# Nanobody mutations against an archaeal haloacid dehalogenase

Target, haloacid dehalogenase from a Candidatus Bathyarchaeota archaeon: MNNALEKIIKSATEDLRDREEARDEALGRARRARMLSKQAIQYLHTYETEKASENLEEASKLLSEIIDYADGHRELLFFNQVEDARQEFAEASILFSIN

Starting nanobody, with both chains numbered sequentially rather than by an antibody scheme: EVQLVESGGGLVQAGESLRLSCAASGSLSSFIVMGWYRQPPGKQREGVAAISAFGGTGYAESVKGRFAISKANAKNTVYLQMNSLRPEDTAVYYCKVIRKGKVYWGQGTQVTVSS

Modelled complex:
């Protein structure tokens, strides 16, 4: 009983640490992807389409990496910060496609 | 290199529906954004709808609530469901995708809505 409980507690502690590390990596990428997307919108307003395209390509890479970090941690895909980054990228990429 | 082929256009009466398809020669996952444009008779080409690689859609104000853009990655196809069609929706409809900063256009499909 004590050995089984100790094993359960150790496994739960390691799982919590893994979730925190995956969360930190995903949130960092989400923040950067959102900022790049906002900057791309600014570039589009000033007709700097090449710079907007570069920003959107990097933002797309970051969002893809979040999906990779979500392997085994699917809850990350539903965090507000990740959703905000996806929404900003969608706004920027749709604006880029219209212009 | 990407090739786009639109289909599903035709002649319909006002209030009817059409579904446009755009088959891409490449994987849809490689495009940052995909969209539909139209050129009405005697007018400049205008954006109609777009869909982002990671979700999210945008529509021209004149089509909101009537048109719906979607994609099927497994079929490499982008769709435009056009409901409650009006004569002013008459245009050549073009598919457009963007990959690695390059823009690709289809050849277009004619949609004619009679009153």

All structures and binding outcomes here were computed, and none has been measured.

## The CDR2 and CDR1 loops

The binder with Ala53 to Tyr, in CDR2, was predicted to bind far less avidly than the starting design. Alanine had only grazed the target's Phe89, and the mutant could not be placed reliably on the target. A broad, rigid ring may not have fitted there.

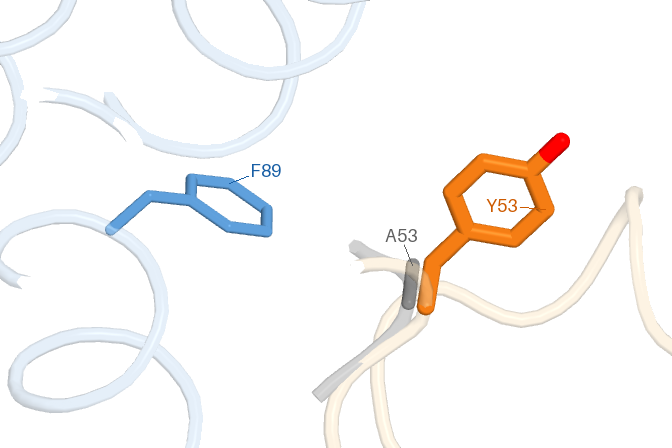
Ala53 to Tyr, overlaid on the earlier pose beside target Phe89, with the old side chain gray, the new one orange and target residues blue. Only one of the repeated predictions is pictured each time, with dashes for its possible hydrogen bonds; only those that persist from model to model count as bonds in the text.

For predicted binding, Phe54 to Leu, next along CDR2, was highly detrimental. Phenylalanine had nestled among the target's Ser60, Leu63, Ser64, Ile67, Arg86 and Phe89, while its backbone hydrogen-bonded to Arg86. Leucine gave no dependable pose, suggesting that this pocket needed more than a smaller hydrophobic side chain could supply.

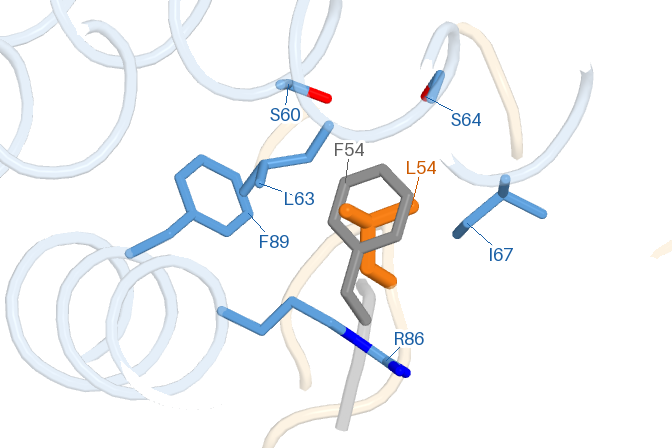
Phe54 to Leu among target Ser60, Leu63, Ser64, Ile67, Arg86 and Phe89.

Modeling suggested that, upon mutation of Ile32 to Leu in CDR1, the binder retained its affinity. Isoleucine had rested against the target's Leu56 and Phe96; leucine kept Leu56 and traded Phe96 for Glu57 and Phe89. The exchange appeared even, and the starting sequence remained the working design.

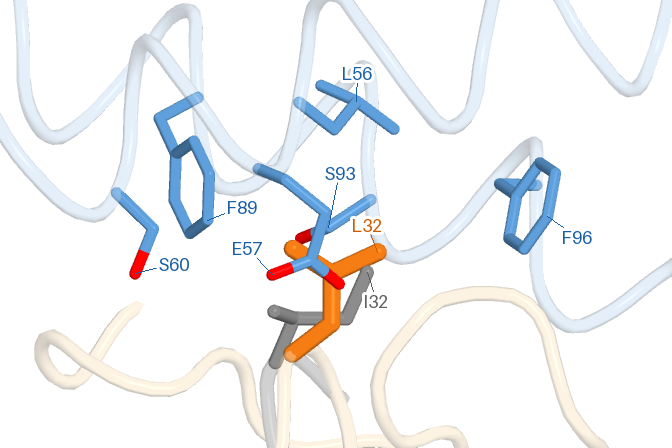
Ile32 to Leu near target Leu56, Glu57, Phe89 and Phe96.

The binder was altered by Ala53 to Val, Phe54 to Leu and Gly56 to Ala in CDR2, plus Gly101 to Arg in CDR3. Its modeled grip was greatly loosened, and no clear pose emerged. The small residues had only brushed the target, and Phe54 to Leu had been costly alone, so the other mutations could not be judged.

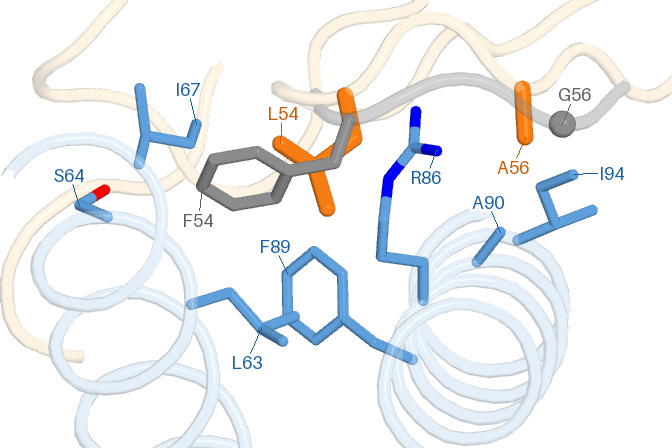
Phe54 to Leu and Gly56 to Ala near target Leu63, Ile67, Arg86, Phe89, Ala90 and Ile94.

## The face opposite target Ser93 to Ser97

In the mutant combining Val33 to Asp in CDR1 with Gly55 to Asp, Gly56 to Tyr and Gly58 to Thr in CDR2, the predicted hold was weaker. Valine had sat against the target's Ser93 and Ser97, and the glycines had skimmed Ala90 and Ile94. The pose became uncertain. Buried charge or crowding could have been responsible, but no mutation was isolated.

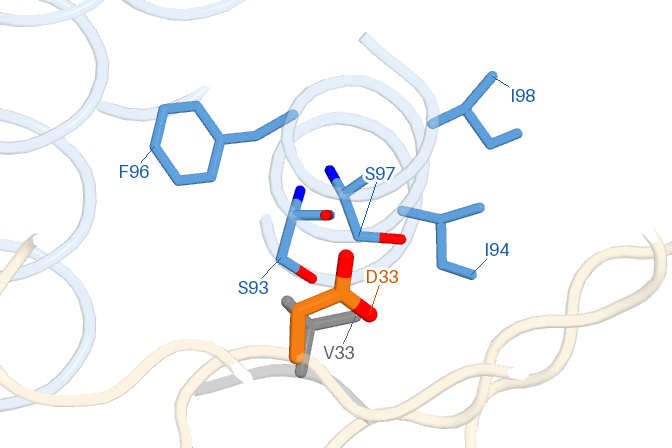
Val33 to Asp, overlaid on the earlier pose near target Ser93, Ile94, Phe96 and Ser97.

The binder with Val33 to Ile alone was expected to bind much less avidly than the working design. One added carbon left it without a reliable pose, which suggested that valine already filled the space against the target's Ser93 and Ser97.

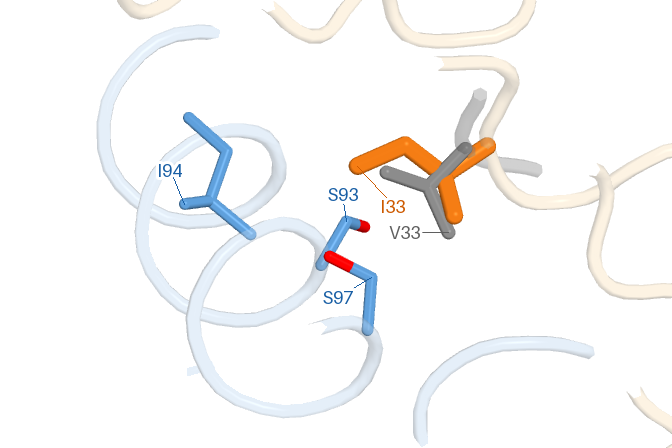
Val33 to Ile beside target Ser93, Ile94 and Ser97.

Combining Val33 to Ile and Gly58 to Ser with the CDR3 mutations Lys96 to Glu and Lys100 to Arg was strongly detrimental to computed binding. Lys96 had lain against the target's Ser97 and hydrogen-bonded to its backbone, a donor role that glutamate would not normally fill. However, Val33 to Ile alone could account for the loss of a credible pose.

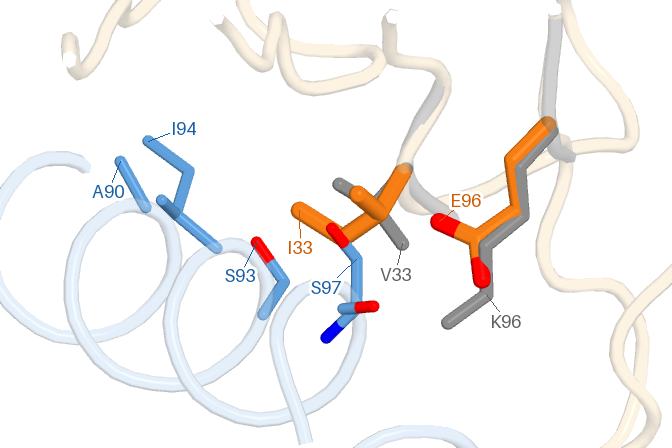
Val33 to Ile and Lys96 to Glu, overlaid on the earlier pose near target Ala90, Ser93, Ile94 and Ser97.

Upon mutation of Ile32 to Ser, modeling suggested that the binder lost affinity. No well-defined complex formed. Unlike leucine, a small polar side chain probably could not cover the hydrophobic surface around the target's Leu56 and Phe96.

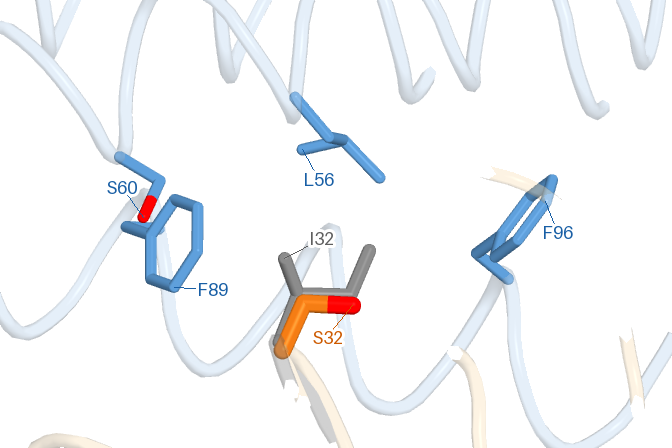
Ile32 to Ser, overlaid on the earlier pose near target Leu56, Ser60, Phe89 and Phe96.

The next mutant carried Ile32 to Glu, Ala53 to Lys, Phe54 to Ser and, in CDR3, Ile98 to Glu. Its predicted grip slackened sharply, and its placement was unresolved. Hydrophobic groups had been removed together from the target's Leu63 pocket and from around Phe96, a plausible cause, though the individual costs were unknown.

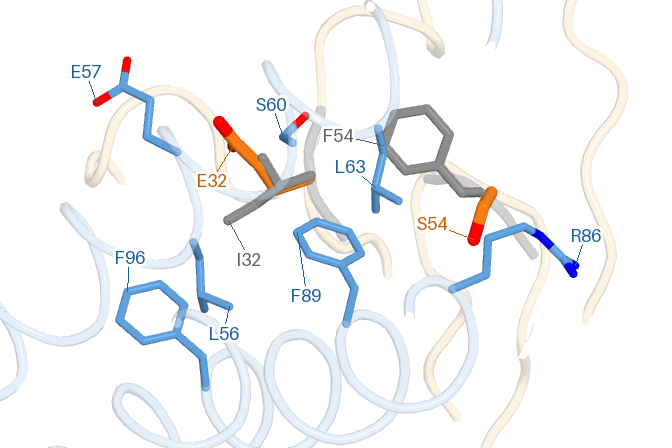
Phe54 to Ser and Ile32 to Glu, overlaid on the earlier pose near target Leu56, Leu63, Arg86, Phe89 and Phe96.

## CDR2 and the flanking loops

In the Ser52 to Ala mutant, the modeled hold was stronger, and this became the working design. Serine had touched the target's Ala90 and hydrogen-bonded to Ser93; alanine kept only the Ala90 contact. Elsewhere, the binder's Gly101 backbone gained a hydrogen bond to target Ser53, while framework Tyr37 lost one to Ser97. A methyl group may have suited this close approach better than a hydroxyl, which is costly to strip of water.

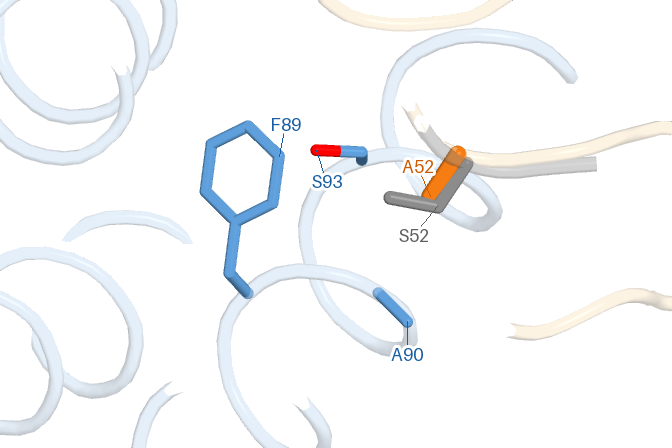
Ser52 to Ala beside target Phe89, Ala90 and Ser93.

The binder with Ile98 to Ser was predicted to bind about as avidly as the working design, which was kept. Serine still met the target's Phe96 but no longer Ser97, and the binder's Ile32 picked up Glu57. Hydrophobic bulk seemed dispensable at this CDR3 position.

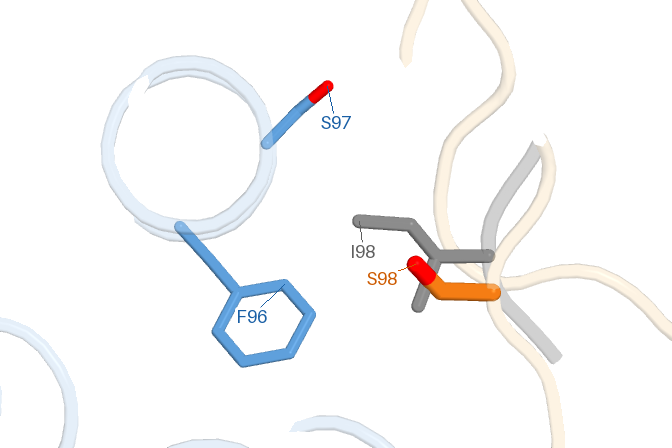
Ile98 to Ser beside target Phe96 and Ser97.

For computed binding, Ala53 to Arg was beneficial, and it joined Ala52 in the working design. Where alanine had scarcely reached the target's Phe89, arginine leaned on it and hydrogen-bonded to Ser60. The binder's Tyr37 also regained its bond to Ser97 and added one to the backbone of target Ile98. Unlike tyrosine's ring, a flexible chain could presumably lie along Phe89 and still bring its polar tip to Ser60.

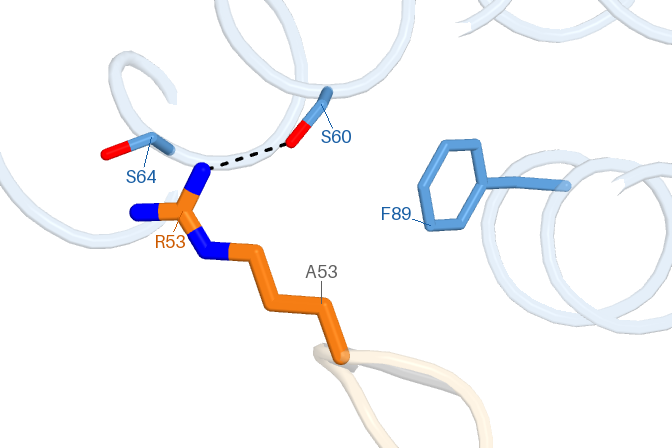
Ala53 to Arg near target Ser60, Ser64 and Phe89.

Modeling indicated that, with Ser30 to Gly in CDR1, the binder kept much the same affinity. Neither residue made lasting contact with the target, although the binder's Ile32 gained Glu57. The mutation was not carried forward.

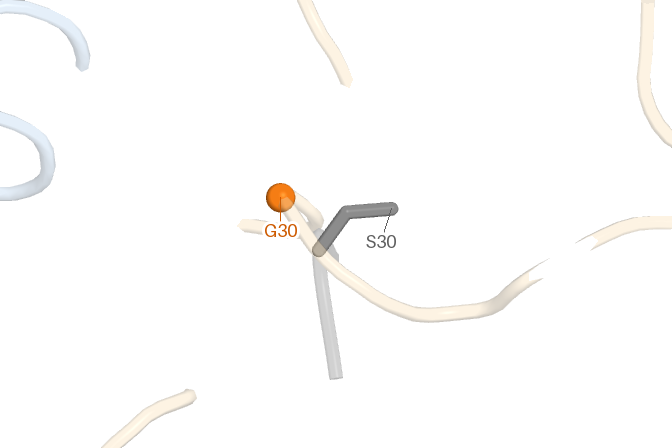
Ser30 to Gly, with no target residue close enough to be drawn.

The binder, now carrying Ala52 and Arg53, was again altered by Phe54 to Leu. Its predicted grip was greatly loosened. This time a pose was obtained: leucine kept the backbone hydrogen bond to the target's Arg86 but packed only against Leu63, giving up Ser60, Ser64, Ile67, Arg86 and Phe89. The binder's Tyr37 also lost its bond to target Ile98. The ring's broad coverage appeared to be what mattered.

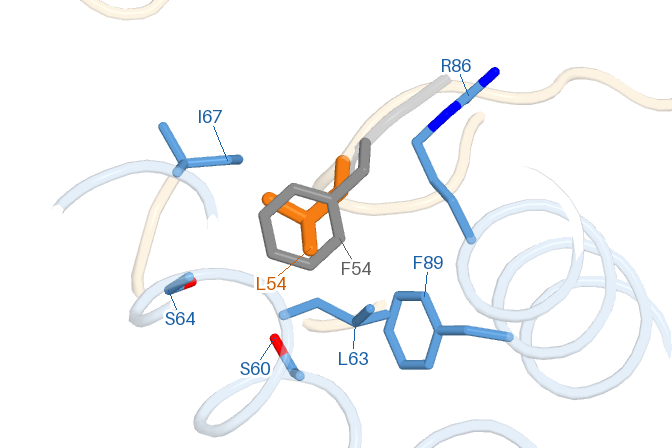
Phe54 to Leu among target Ser60, Leu63, Ser64, Ile67, Arg86 and Phe89.

In the Gly56 to Leu mutant, the computed hold was far weaker. Glycine had lightly touched the target's Arg86, Ala90 and Ile94. Leucine pressed against Gln87 and Ala90, while the binder's Tyr37 lost a hydrogen bond to Ser97. The added packing did not explain the decline; the side chain may have strained CDR2 or shifted the binder.

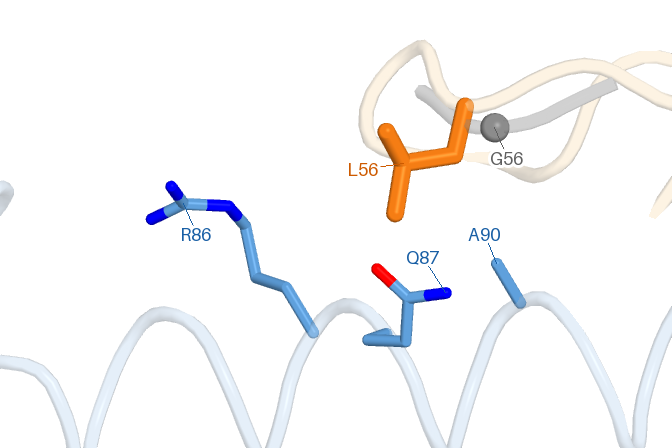
Gly56 to Leu near target Arg86, Gln87 and Ala90.

## The rim around target Glu57 and Phe96

The binder with Ile32 to Val was expected to bind about as avidly as the working design, and did not replace it. Valine kept the target's Phe89 and exchanged Leu56 and Phe96 for Glu57. The binder's Ala50 gained contact with target Ile98, while Tyr37 lost hydrogen bonds to Ser97 and Ile98. These changes seemed to balance.

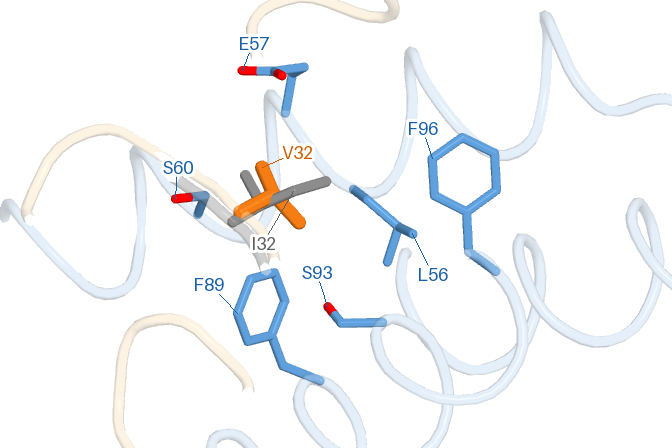
Ile32 to Val near target Leu56, Glu57, Phe89 and Phe96.

Ile32 to Val together with the CDR3 mutations Ile98 to Leu, Lys100 to Asn and Val103 to Glu was beneficial for predicted binding, and all were carried forward. Val32 again met the target's Glu57 and Phe89. Leu98 kept Phe96 and swapped Ser97 for Ser53, and Asn100 preserved lysine's backbone hydrogen bond to Glu57. Glu103 reached Phe96, where valine had made no steady contact.

The binder's Ala50 gained target Ile98, while Tyr37 and Lys96 lost hydrogen bonds to the backbones of target Ile98 and Ser97, respectively. Since Val32 alone had been neutral, the CDR3 mutations probably contributed, but none could be credited individually.

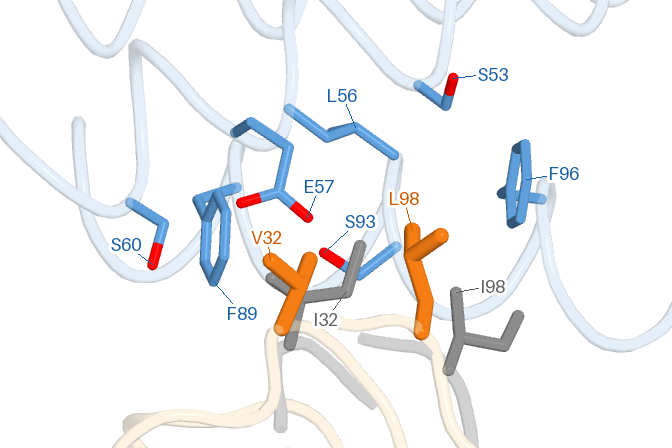
Ile32 to Val and Ile98 to Leu near target Ser53, Leu56, Glu57, Phe89 and Phe96.

Modeling suggested that, upon mutation of Val33 to Asn, Ala50 to Lys, Gly55 to Phe and Thr57 to Tyr, the binder lost much of its affinity. Val33 had lain against the target's Ser93 and Ser97, and Ala50 against Ile94 and Ile98, while Gly55 and Thr57 had grazed Ala90 and Ile94. No trustworthy pose remained. Larger residues may have crowded this close-fitting face, though their separate effects were unknown.

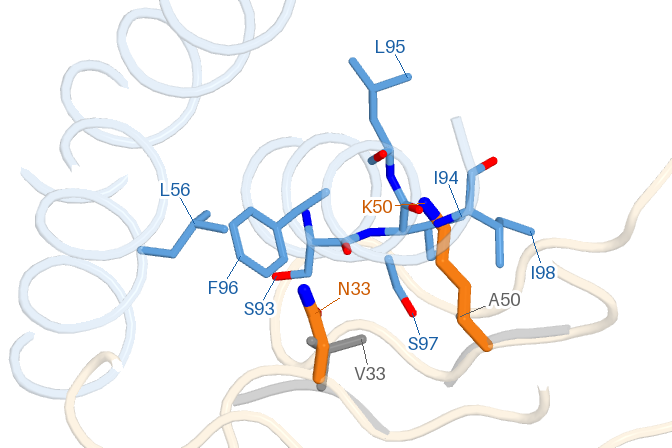
Ala50 to Lys and Val33 to Asn, overlaid on the earlier pose near target Ser93, Ile94, Ser97 and Ile98.

## The interface as a whole

The best design carried Ile32 to Val, Ser52 to Ala, Ala53 to Arg, Ile98 to Leu, Lys100 to Asn and Val103 to Glu. It was predicted to bind far better than the start, with a confidently modeled interface.

Final sequence: EVQLVESGGGLVQAGESLRLSCAASGSLSSFVVMGWYRQPPGKQREGVAAIARFGGTGYAESVKGRFAISKANAKNTVYLQMNSLRPEDTAVYYCKVLRNGKEYWGQGTQVTVSS

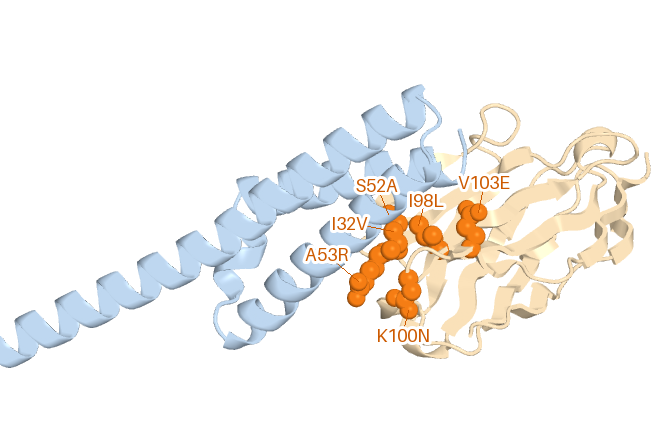
The final complex, with the target pale blue, the binder pale orange and the side chains that differ from the start as orange spheres.

On this largely helical surface, the predictions favored an aromatic ring at binder position 54, filling the pocket around the target's Leu63, Ile67 and Phe89. Beside it they favored arginine at 53, reaching Phe89 and Ser60. Against the target's Ala90 to Ile98 stretch they favored small residues: Ala52, Val33 and Gly56. Ala50 and the hydrogen bonds from Tyr37 to target Ser97 also lined this face, though neither was tested alone.

The rim was more permissive. Binder position 32 accepted isoleucine, leucine or valine, and position 98 tolerated serine. Leu98, Asn100 and Glu103 were favored only as a set with Val32; in that design, Leu98 and Glu103 flanked the target's Phe96, and the backbones of Asn100 and Gly101 hydrogen-bonded to Glu57.

The predictions argued against shrinking Phe54, enlarging Val33 or Gly56, and placing tyrosine at 53 or serine at 32.